How can a small helical protein grip a site built largely from loops, where aromatic rings lie among charged side chains and backbone polar groups? Covering the rings releases water, but any polar group buried along the way needs a new partner. The target posing this problem is peptide-methionine (R)-S-oxide reductase, and the binder is an 85-residue minibinder. All structures and outcomes here are computed predictions, and no binding was measured.

Target: MTNLSESEKSILVDSGTESPFSGKYNKFFDKGTYVCKACEAQLFESNFKFDSHCGWPSFDDAIKGSVIKRRDTSLGRIRTEIICVQCEGHLGHVFEGENYTEKNTRYCVNSLSLKFIPTL

Starting binder: MRLTYKDVFNILEKALKEGKLTLEFFKEVNELINKYGEGSELADFDIGIEWALQFLEKHPDKYEEFLYYFSKFMESEREILKRLQ

Co-folded model of the target and the binder:
């Protein structure tokens, strides 16, 4: 188990949300792989990342089998939570049908749930 | 229970009445809500409101930091709405 800051625990363990536009990966598009901050499982590739202009990192795909989708009825709405398959750490939510890319899917993920591993 | 910008307003109004926040900050939040707060069925609206309530609960003395991020979020929601038209 990696060392998690209190802020990282508030997201990964307590299912919180980082402040919008505060995350280091929000406007970050370097080539590489995003792994779970808690367990280092590979979750997203950089070529899935796109700029949705929202306050959190956006990916249009996930590495096959890397995330679990769970129904989330908090806030009086039905949303789909995404969690790391390996450690069940909270990553964020996934949305369908917004047409940002041809995959028509947006994984909206907290930077604090991720660690970036650069290519080369 | 559905959360809205009214929930954020109510928390801040209580803080103002208890002397925990200045009238200036309260007016600034009101102005942002009035300028950007309508039409809030976007997916990120719920995420932003959840963040706002968690932040104010956990960091009740950080109203300047709250305002900074809240204003950026509200502006972003308006821009996304423009793109969807």
């Amino acid at each position: 188990m990696t060392n998690l800051s209190e802020s990282e625990k508030s997201i990964l363990v307590d299912s919180g949300t980082e402040s919008p536009f505060s995350g280091k990966y929000n406007k970050f598009f370097d080539k590489g792989t995003y792994v779970c901050k808690a367990c280092e499982a590979q979750l997203f590739e950089s070529n899935f990342k796109f700029d949705s202009h929202c306050g959190w990192p956006s990916f249009d795909d996930a590495i096959k089998g890397s995330v679990i989708k769970r129904r989330d009825t908090s806030l009086g709405r039905i949303r789909t939570e995404i969690i790391c398959v390996q450690c069940e750490g909270h990553l964020g939510h996934v949305f369908e049908g917004e047409n940002y890319t041809e995959k028509n899917t947006r994984y909206c993920v907290n930077s604090l749930s991720l660690k970036f591993i650069p290519t080369l | 229970m559905r959360l809205t910008y009214k929930d954020v307003f109510n928390i801040l109004e209580k803080a103002l009445k208890e002397g925990k926040l200045t009238l200036e900050f309260f007016k600034e939040v009101n102005e942002l809500i009035n300028k950007y707060g309508e039409g809030s069925e976007l997916a990120d609206f719920d995420i932003g409101i959840e963040w706002a309530l968690q932040f104010l609960e956990k960091h009740p003395d950080k109203y300047e930091e709250f305002l900074y991020y809240f204003s950026k979020f509200m502006e972003s929601e308006r821009e996304i709405l423009k793109r969807l038209q």

Each candidate makes a substitution in the parent, the best binder so far.

Problem: Binder W51, in helix 3, lies against target T17, S19 and P20 and hydrogen-bonds to S19. Is the W51Q candidate predicted to bind more strongly than the parent?

Solution: No, it is predicted to bind far more weakly, with no reliable placement on the target. Glutamine can hydrogen-bond, but probably cannot replace the broad face of the indole ring.

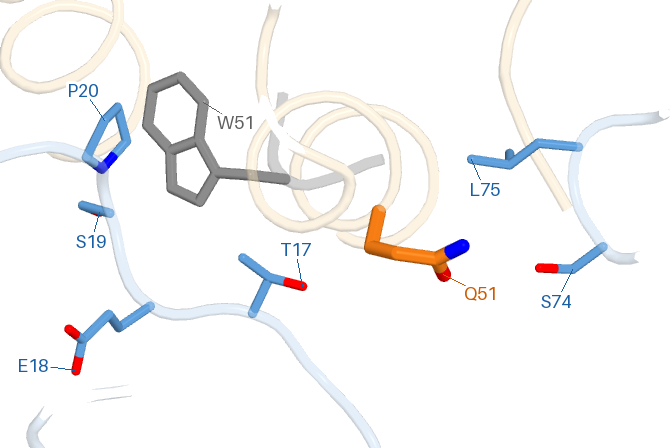
W51Q overlaid on the parent's pose near target T17, S19 and P20, with the old side chain gray, the new one orange and target residues blue. Throughout, dashed lines are the polar contacts of just the one model drawn; the description keeps to bonds found in a majority of the models.

Problem: Binder F73, in helix 4, rests on target P20 and W56. Is F73V modelled as worse at binding than the parent?

Solution: Yes, it is far worse, and its position on the target becomes uncertain. Valine is also hydrophobic, but is likely too short to reach these rings.

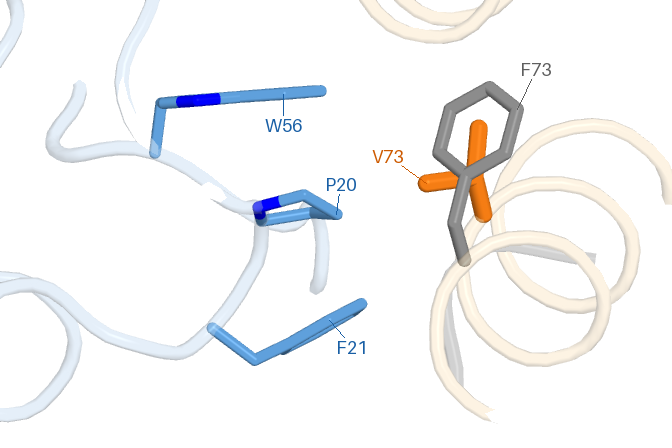
F73V beside target P20, F21 and W56.

Problem: W51V puts a small, branched side chain where the binder's indole meets target T17, S19 and P20. Does it impair predicted binding?

Solution: Yes, severely, and no dependable arrangement of the complex emerges. Together with W51Q, this suggests that neither polarity nor hydrophobicity alone is enough here.

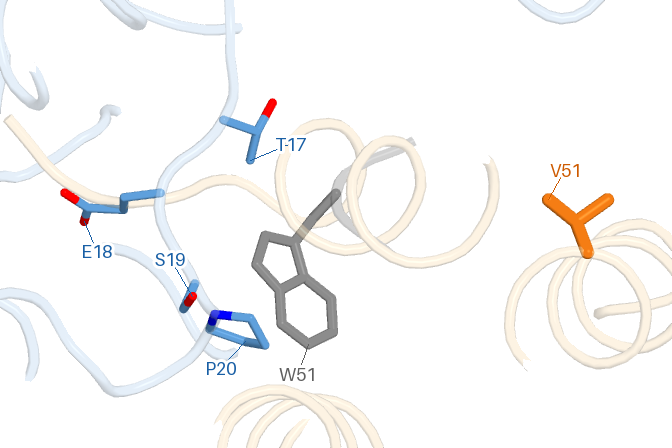
W51V overlaid on the parent's pose beside target T17, E18, S19 and P20.

Problem: Binder Y69, in helix 4, covers target S19, P20 and S22. Is Y69Q predicted to bind more strongly?

Solution: No, it is expected to bind more weakly, and where it sits is unclear. Aromatic rings stack well on proline, an interaction that glutamine probably gives up.

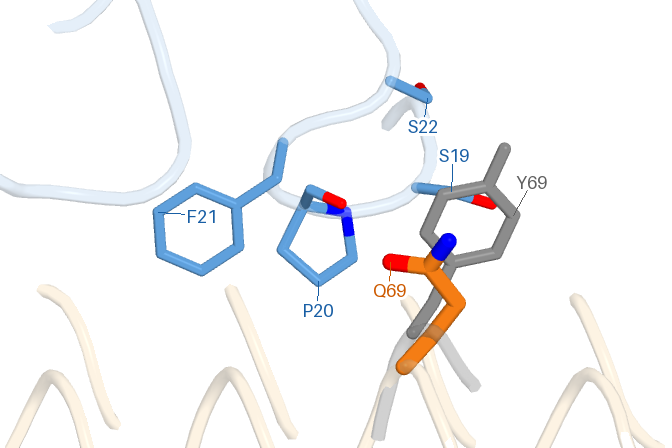
Y69Q beside target S19, P20, F21 and S22.

Problem: Binder G48, in helix 3, only grazes target W56. Is G48W computed to be worse at binding than the parent?

Solution: Yes, much worse, with no convincing docked position. A bulky indole may not fit where the helix passes target W56.

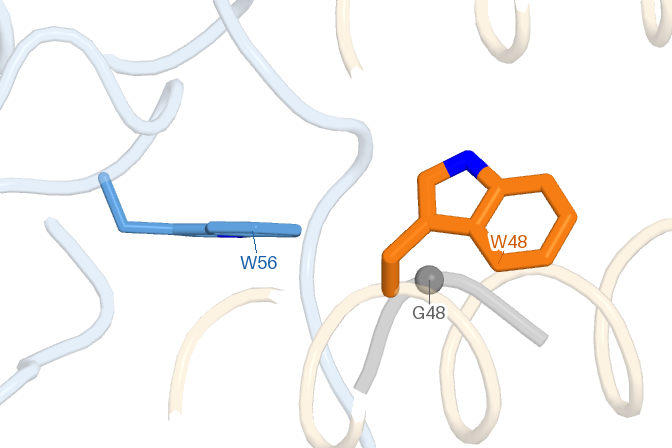
G48W beside target W56.

Problem: Binder K72, in helix 4, leans on target F21. Does K72L impair predicted binding?

Solution: No, it greatly improves predicted binding, and this candidate becomes the parent. L72 still meets target F21, while binder R2 gains contact with target R77. Leucine likely suits the phenyl ring because it offers a nonpolar surface with no charge to keep hydrated.

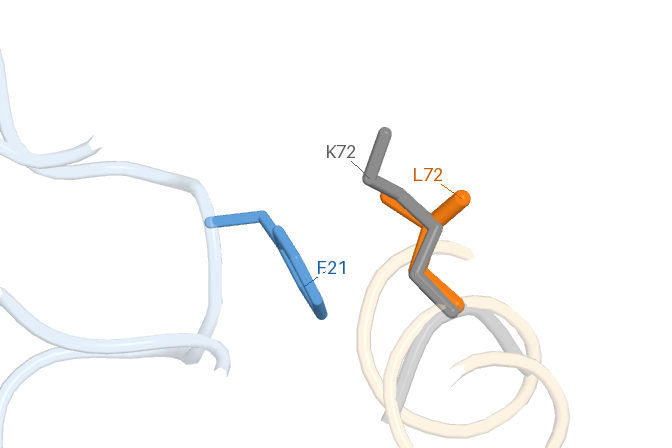
K72L beside target F21.

Problem: Binder E77, in helix 4, has no consistent contact with the target. Is E77Q, which removes its charge, predicted to bind more strongly?

Solution: No, it is modelled as binding far more weakly. Q77 finds no lasting partner either, and binder R2 leaves target R77. The local contacts do not explain so large an effect.

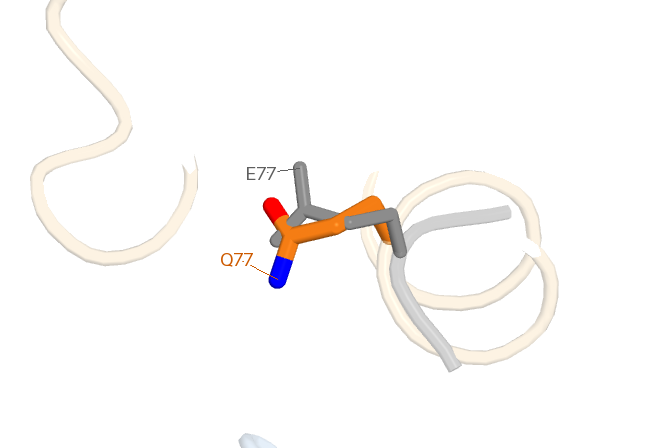
E77Q, with no target residue near enough to draw.

Problem: G48A adds a methyl group where the binder's glycine skims target W56. Is it expected to be worse at binding than the parent?

Solution: Yes, far worse. A48 still only brushes target W56, binder D46 gains contact with target R79, and binder R2 loses target R77. Since alanine and tryptophan both fare badly, the fit may depend on having no side chain here, though the contacts reveal no clash.

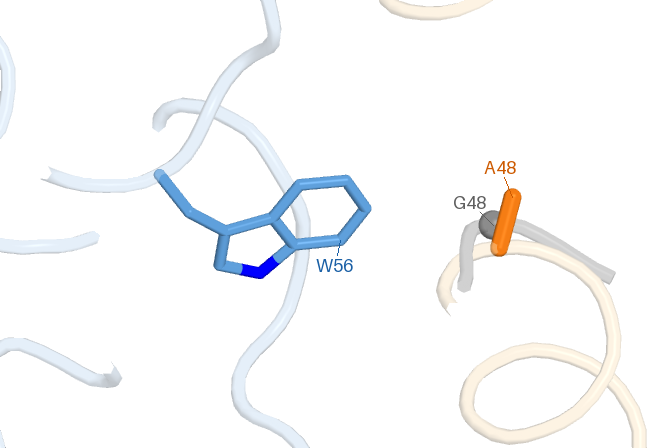
G48A beside target W56.

Problem: Binder R2, in a loop, lies against target R77 despite their like charges. Does R2K impair modelled binding?

Solution: Yes, greatly. K2 makes only glancing contact with target S74. Binder E50 and I80 lose their packing against target L75 and H53 respectively, while binder D46 picks up L75. Arginines can stack their flat guanidinium groups, which may be why keeping the charge alone falls short.

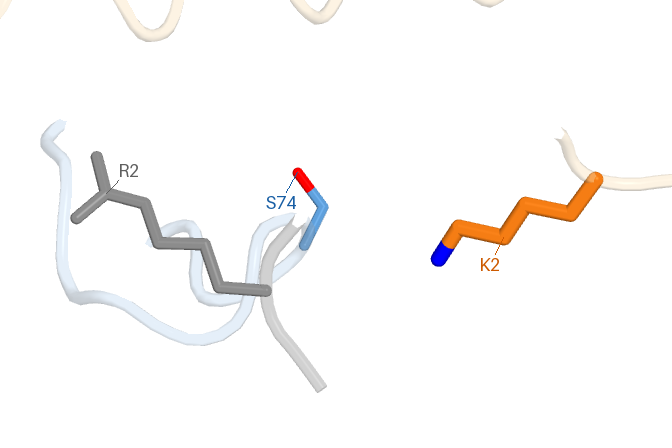
R2K near target S74, with the parent overlaid on the new pose.

Problem: Binder E50, in helix 3, touches target L75 and forms a salt bridge with target R79, close to the like charge of target D72. Is E50D predicted to bind more strongly?

Solution: No, predicted binding is much weaker. D50 keeps both the packing and the salt bridge, but binder I80 loses target H53. The shorter acid may have to shift the binder to reach its partner.

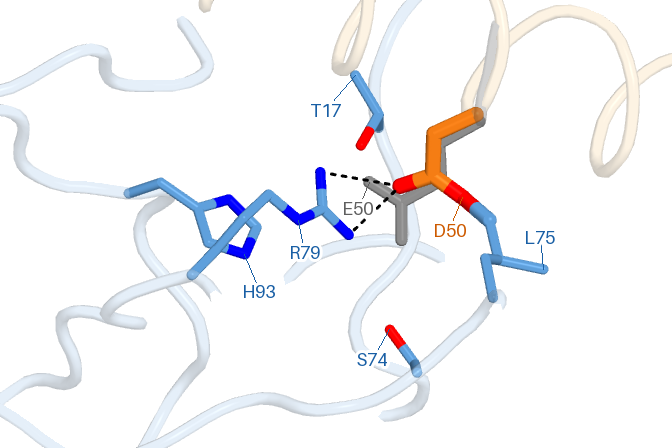
E50D among target T17, L75, R79 and H93.

Problem: Binder I80, in helix 4, sits against target H53 and C54. Is I80S modelled as worse at binding than the parent?

Solution: No, it is about equivalent, and the parent stays. S80 makes no sustained contact, while binder E41 gains a salt bridge to target R77. Either the isoleucine contributes little or the new bridge offsets its loss.

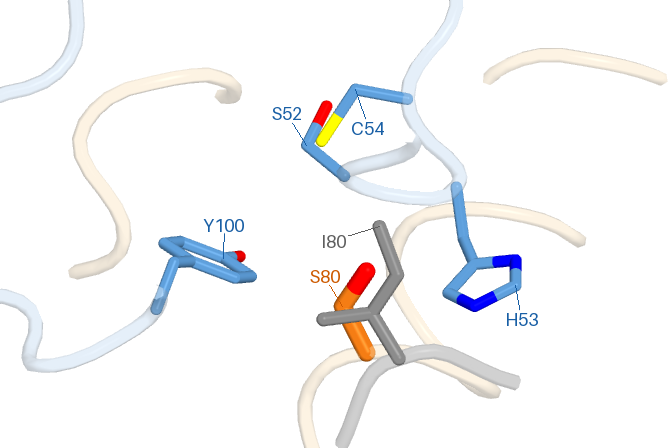
I80S near target S52, H53, C54 and Y100.

Problem: Binder D44, in helix 3, touches target C54 and forms a salt bridge with target R106. Does D44Y impair predicted binding?

Solution: No, it improves predicted binding, so the parent now carries K72L+D44Y. Y44 trades the old contacts for packing against target Y100. Binder N30 gains hydrogen bonds to target R77 and the L75 backbone, and binder I33 replaces R2 and D46 in packing against that arginine. The aromatic pairing, the rearrangement or both may outweigh the lost bridge.

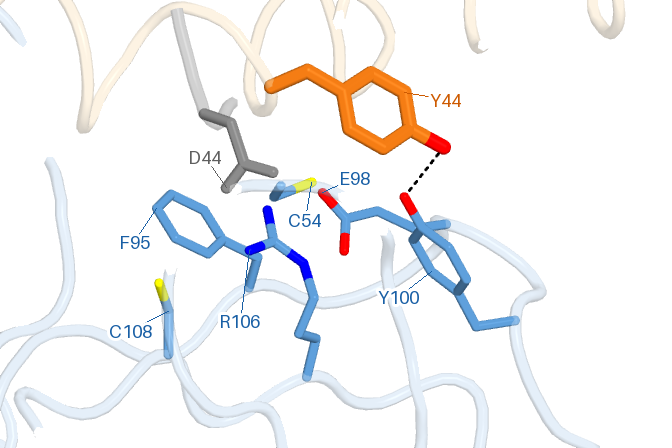
D44Y among target C54, E98, Y100 and R106.

Problem: In this parent, binder E77 still lacks a regular partner on the target. Is E77Q predicted to bind more strongly in this setting?

Solution: Yes, it is expected to bind more strongly, and the substitution is carried forward. Q77 lightly brushes target C54, and binder I33 loses target R77. These small changes do not explain the reversal, but the substitution's effect evidently depends on its background, which now includes D44Y.

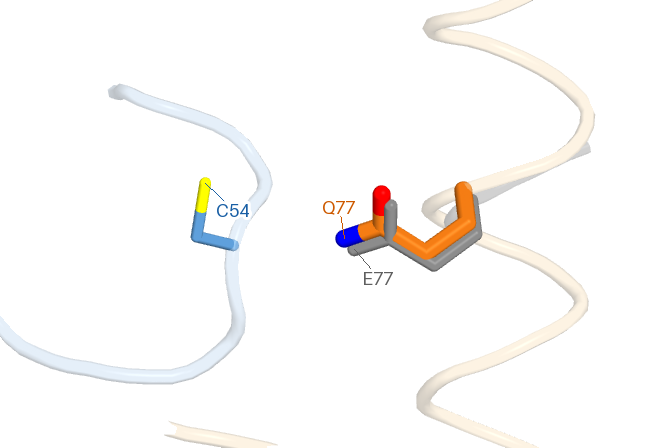
E77Q near target C54.

Problem: Binder W51 still covers target T17, S19 and P20 and hydrogen-bonds to S19. Is W51M computed to be worse at binding than the parent?

Solution: Yes, far worse. M51 reaches the same residues without the hydrogen bond. Binder D46 loses a salt bridge to target R79, while binder N30 settles against target L75. A flexible nonpolar chain seems a poor stand-in for a rigid ring bearing a donor.

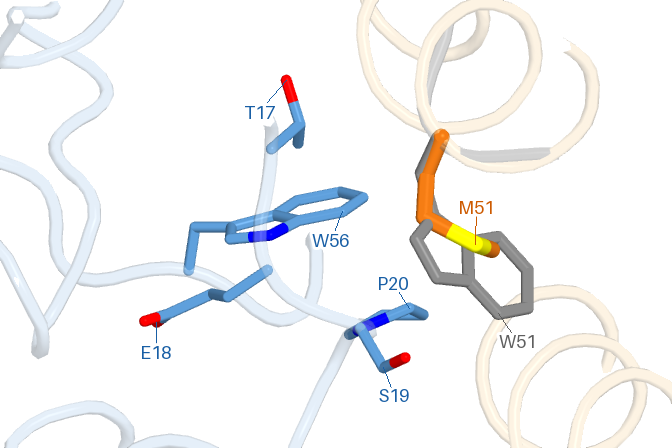
W51M beside target T17, S19, P20 and W56.

Problem: W51Y exchanges the binder's indole, with those same contacts, for a phenol. Does it impair predicted binding?

Solution: Yes, though less severely than the other substitutions here. Y51 keeps the hydrogen bond to target S19 and lies on E18, S19 and P20, leaving T17. Binder Q54 gains a hydrogen bond to the backbone of target S15. A ring with a donor apparently does part of the job, while tryptophan's shape fits better.

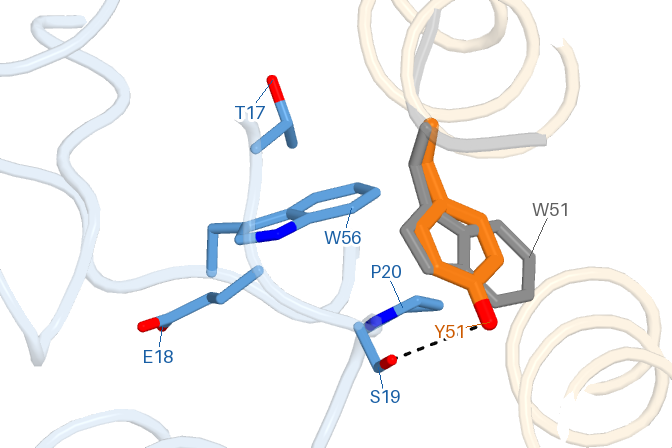
W51Y beside target T17, E18, S19 and P20.

Problem: Binder Y69 continues to span target S19, P20 and S22. Is Y69L predicted to bind more strongly?

Solution: No, it is predicted to bind far more weakly. L69 scarcely reaches target S19 and P20, although binder I33 regains target R77 and binder Y44 hydrogen-bonds to the backbone of target E98. As with glutamine, the missing ring is the likely cause.

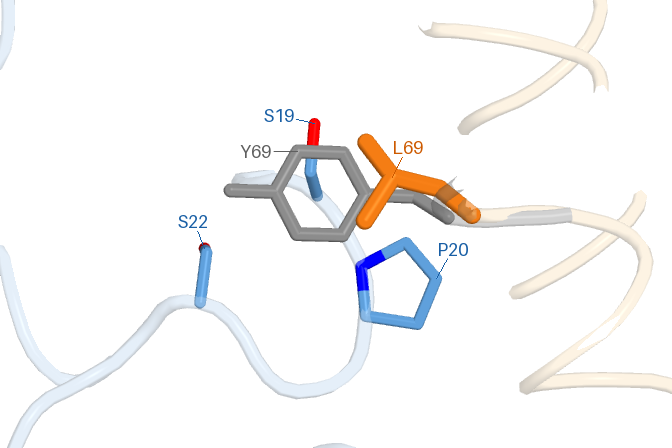
Y69L beside target S19, P20 and S22.

The best design overall is D44Y+K72L+E77Q, which has a confidently modelled interface and is predicted to bind far better than the starting binder.

Final binder: MRLTYKDVFNILEKALKEGKLTLEFFKEVNELINKYGEGSELAYFDIGIEWALQFLEKHPDKYEEFLYYFSLFMESQREILKRLQ

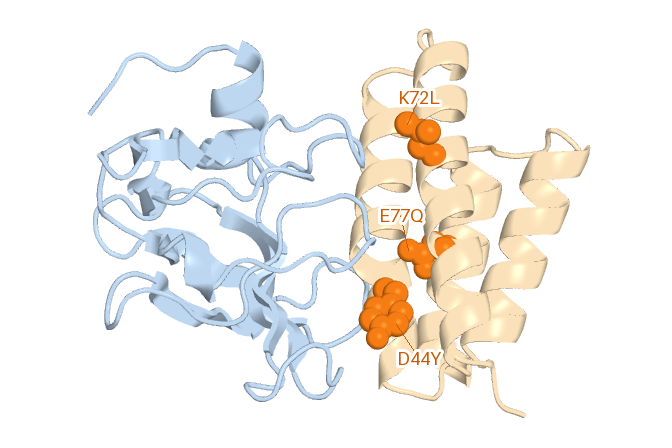
The final complex, with the target pale blue, the binder pale orange and the side chains of D44Y+K72L+E77Q as orange spheres.

The predictions favor aromatic rings around target P20: tryptophan at binder position 51, with its hydrogen bond to target S19, tyrosine at 69, and phenylalanine at 73, which also meets target W56. They prefer leucine to lysine at binder position 72, against target F21, and tyrosine to aspartate at 44, against target Y100. Binder A43 and I47 add nonpolar contact around target F95, though neither was varied.

On the polar side, the predictions favor glutamate's reach at binder position 50, opposite target R79. Binder D46 pairs with target R77 and R79, and binder N30 and N34 hydrogen-bond to the target's L75–R77 loop, roles that no substitution tested. Glutamine at binder position 77 helps only in the background containing Y44, arginine beats lysine at position 2 in the earlier parent, and position 80 tolerates serine there. The changes to avoid, by these predictions, are replacing the binder's rings at 51, 69 or 73 with smaller side chains, shortening its acid at 50, and adding a side chain to its G48.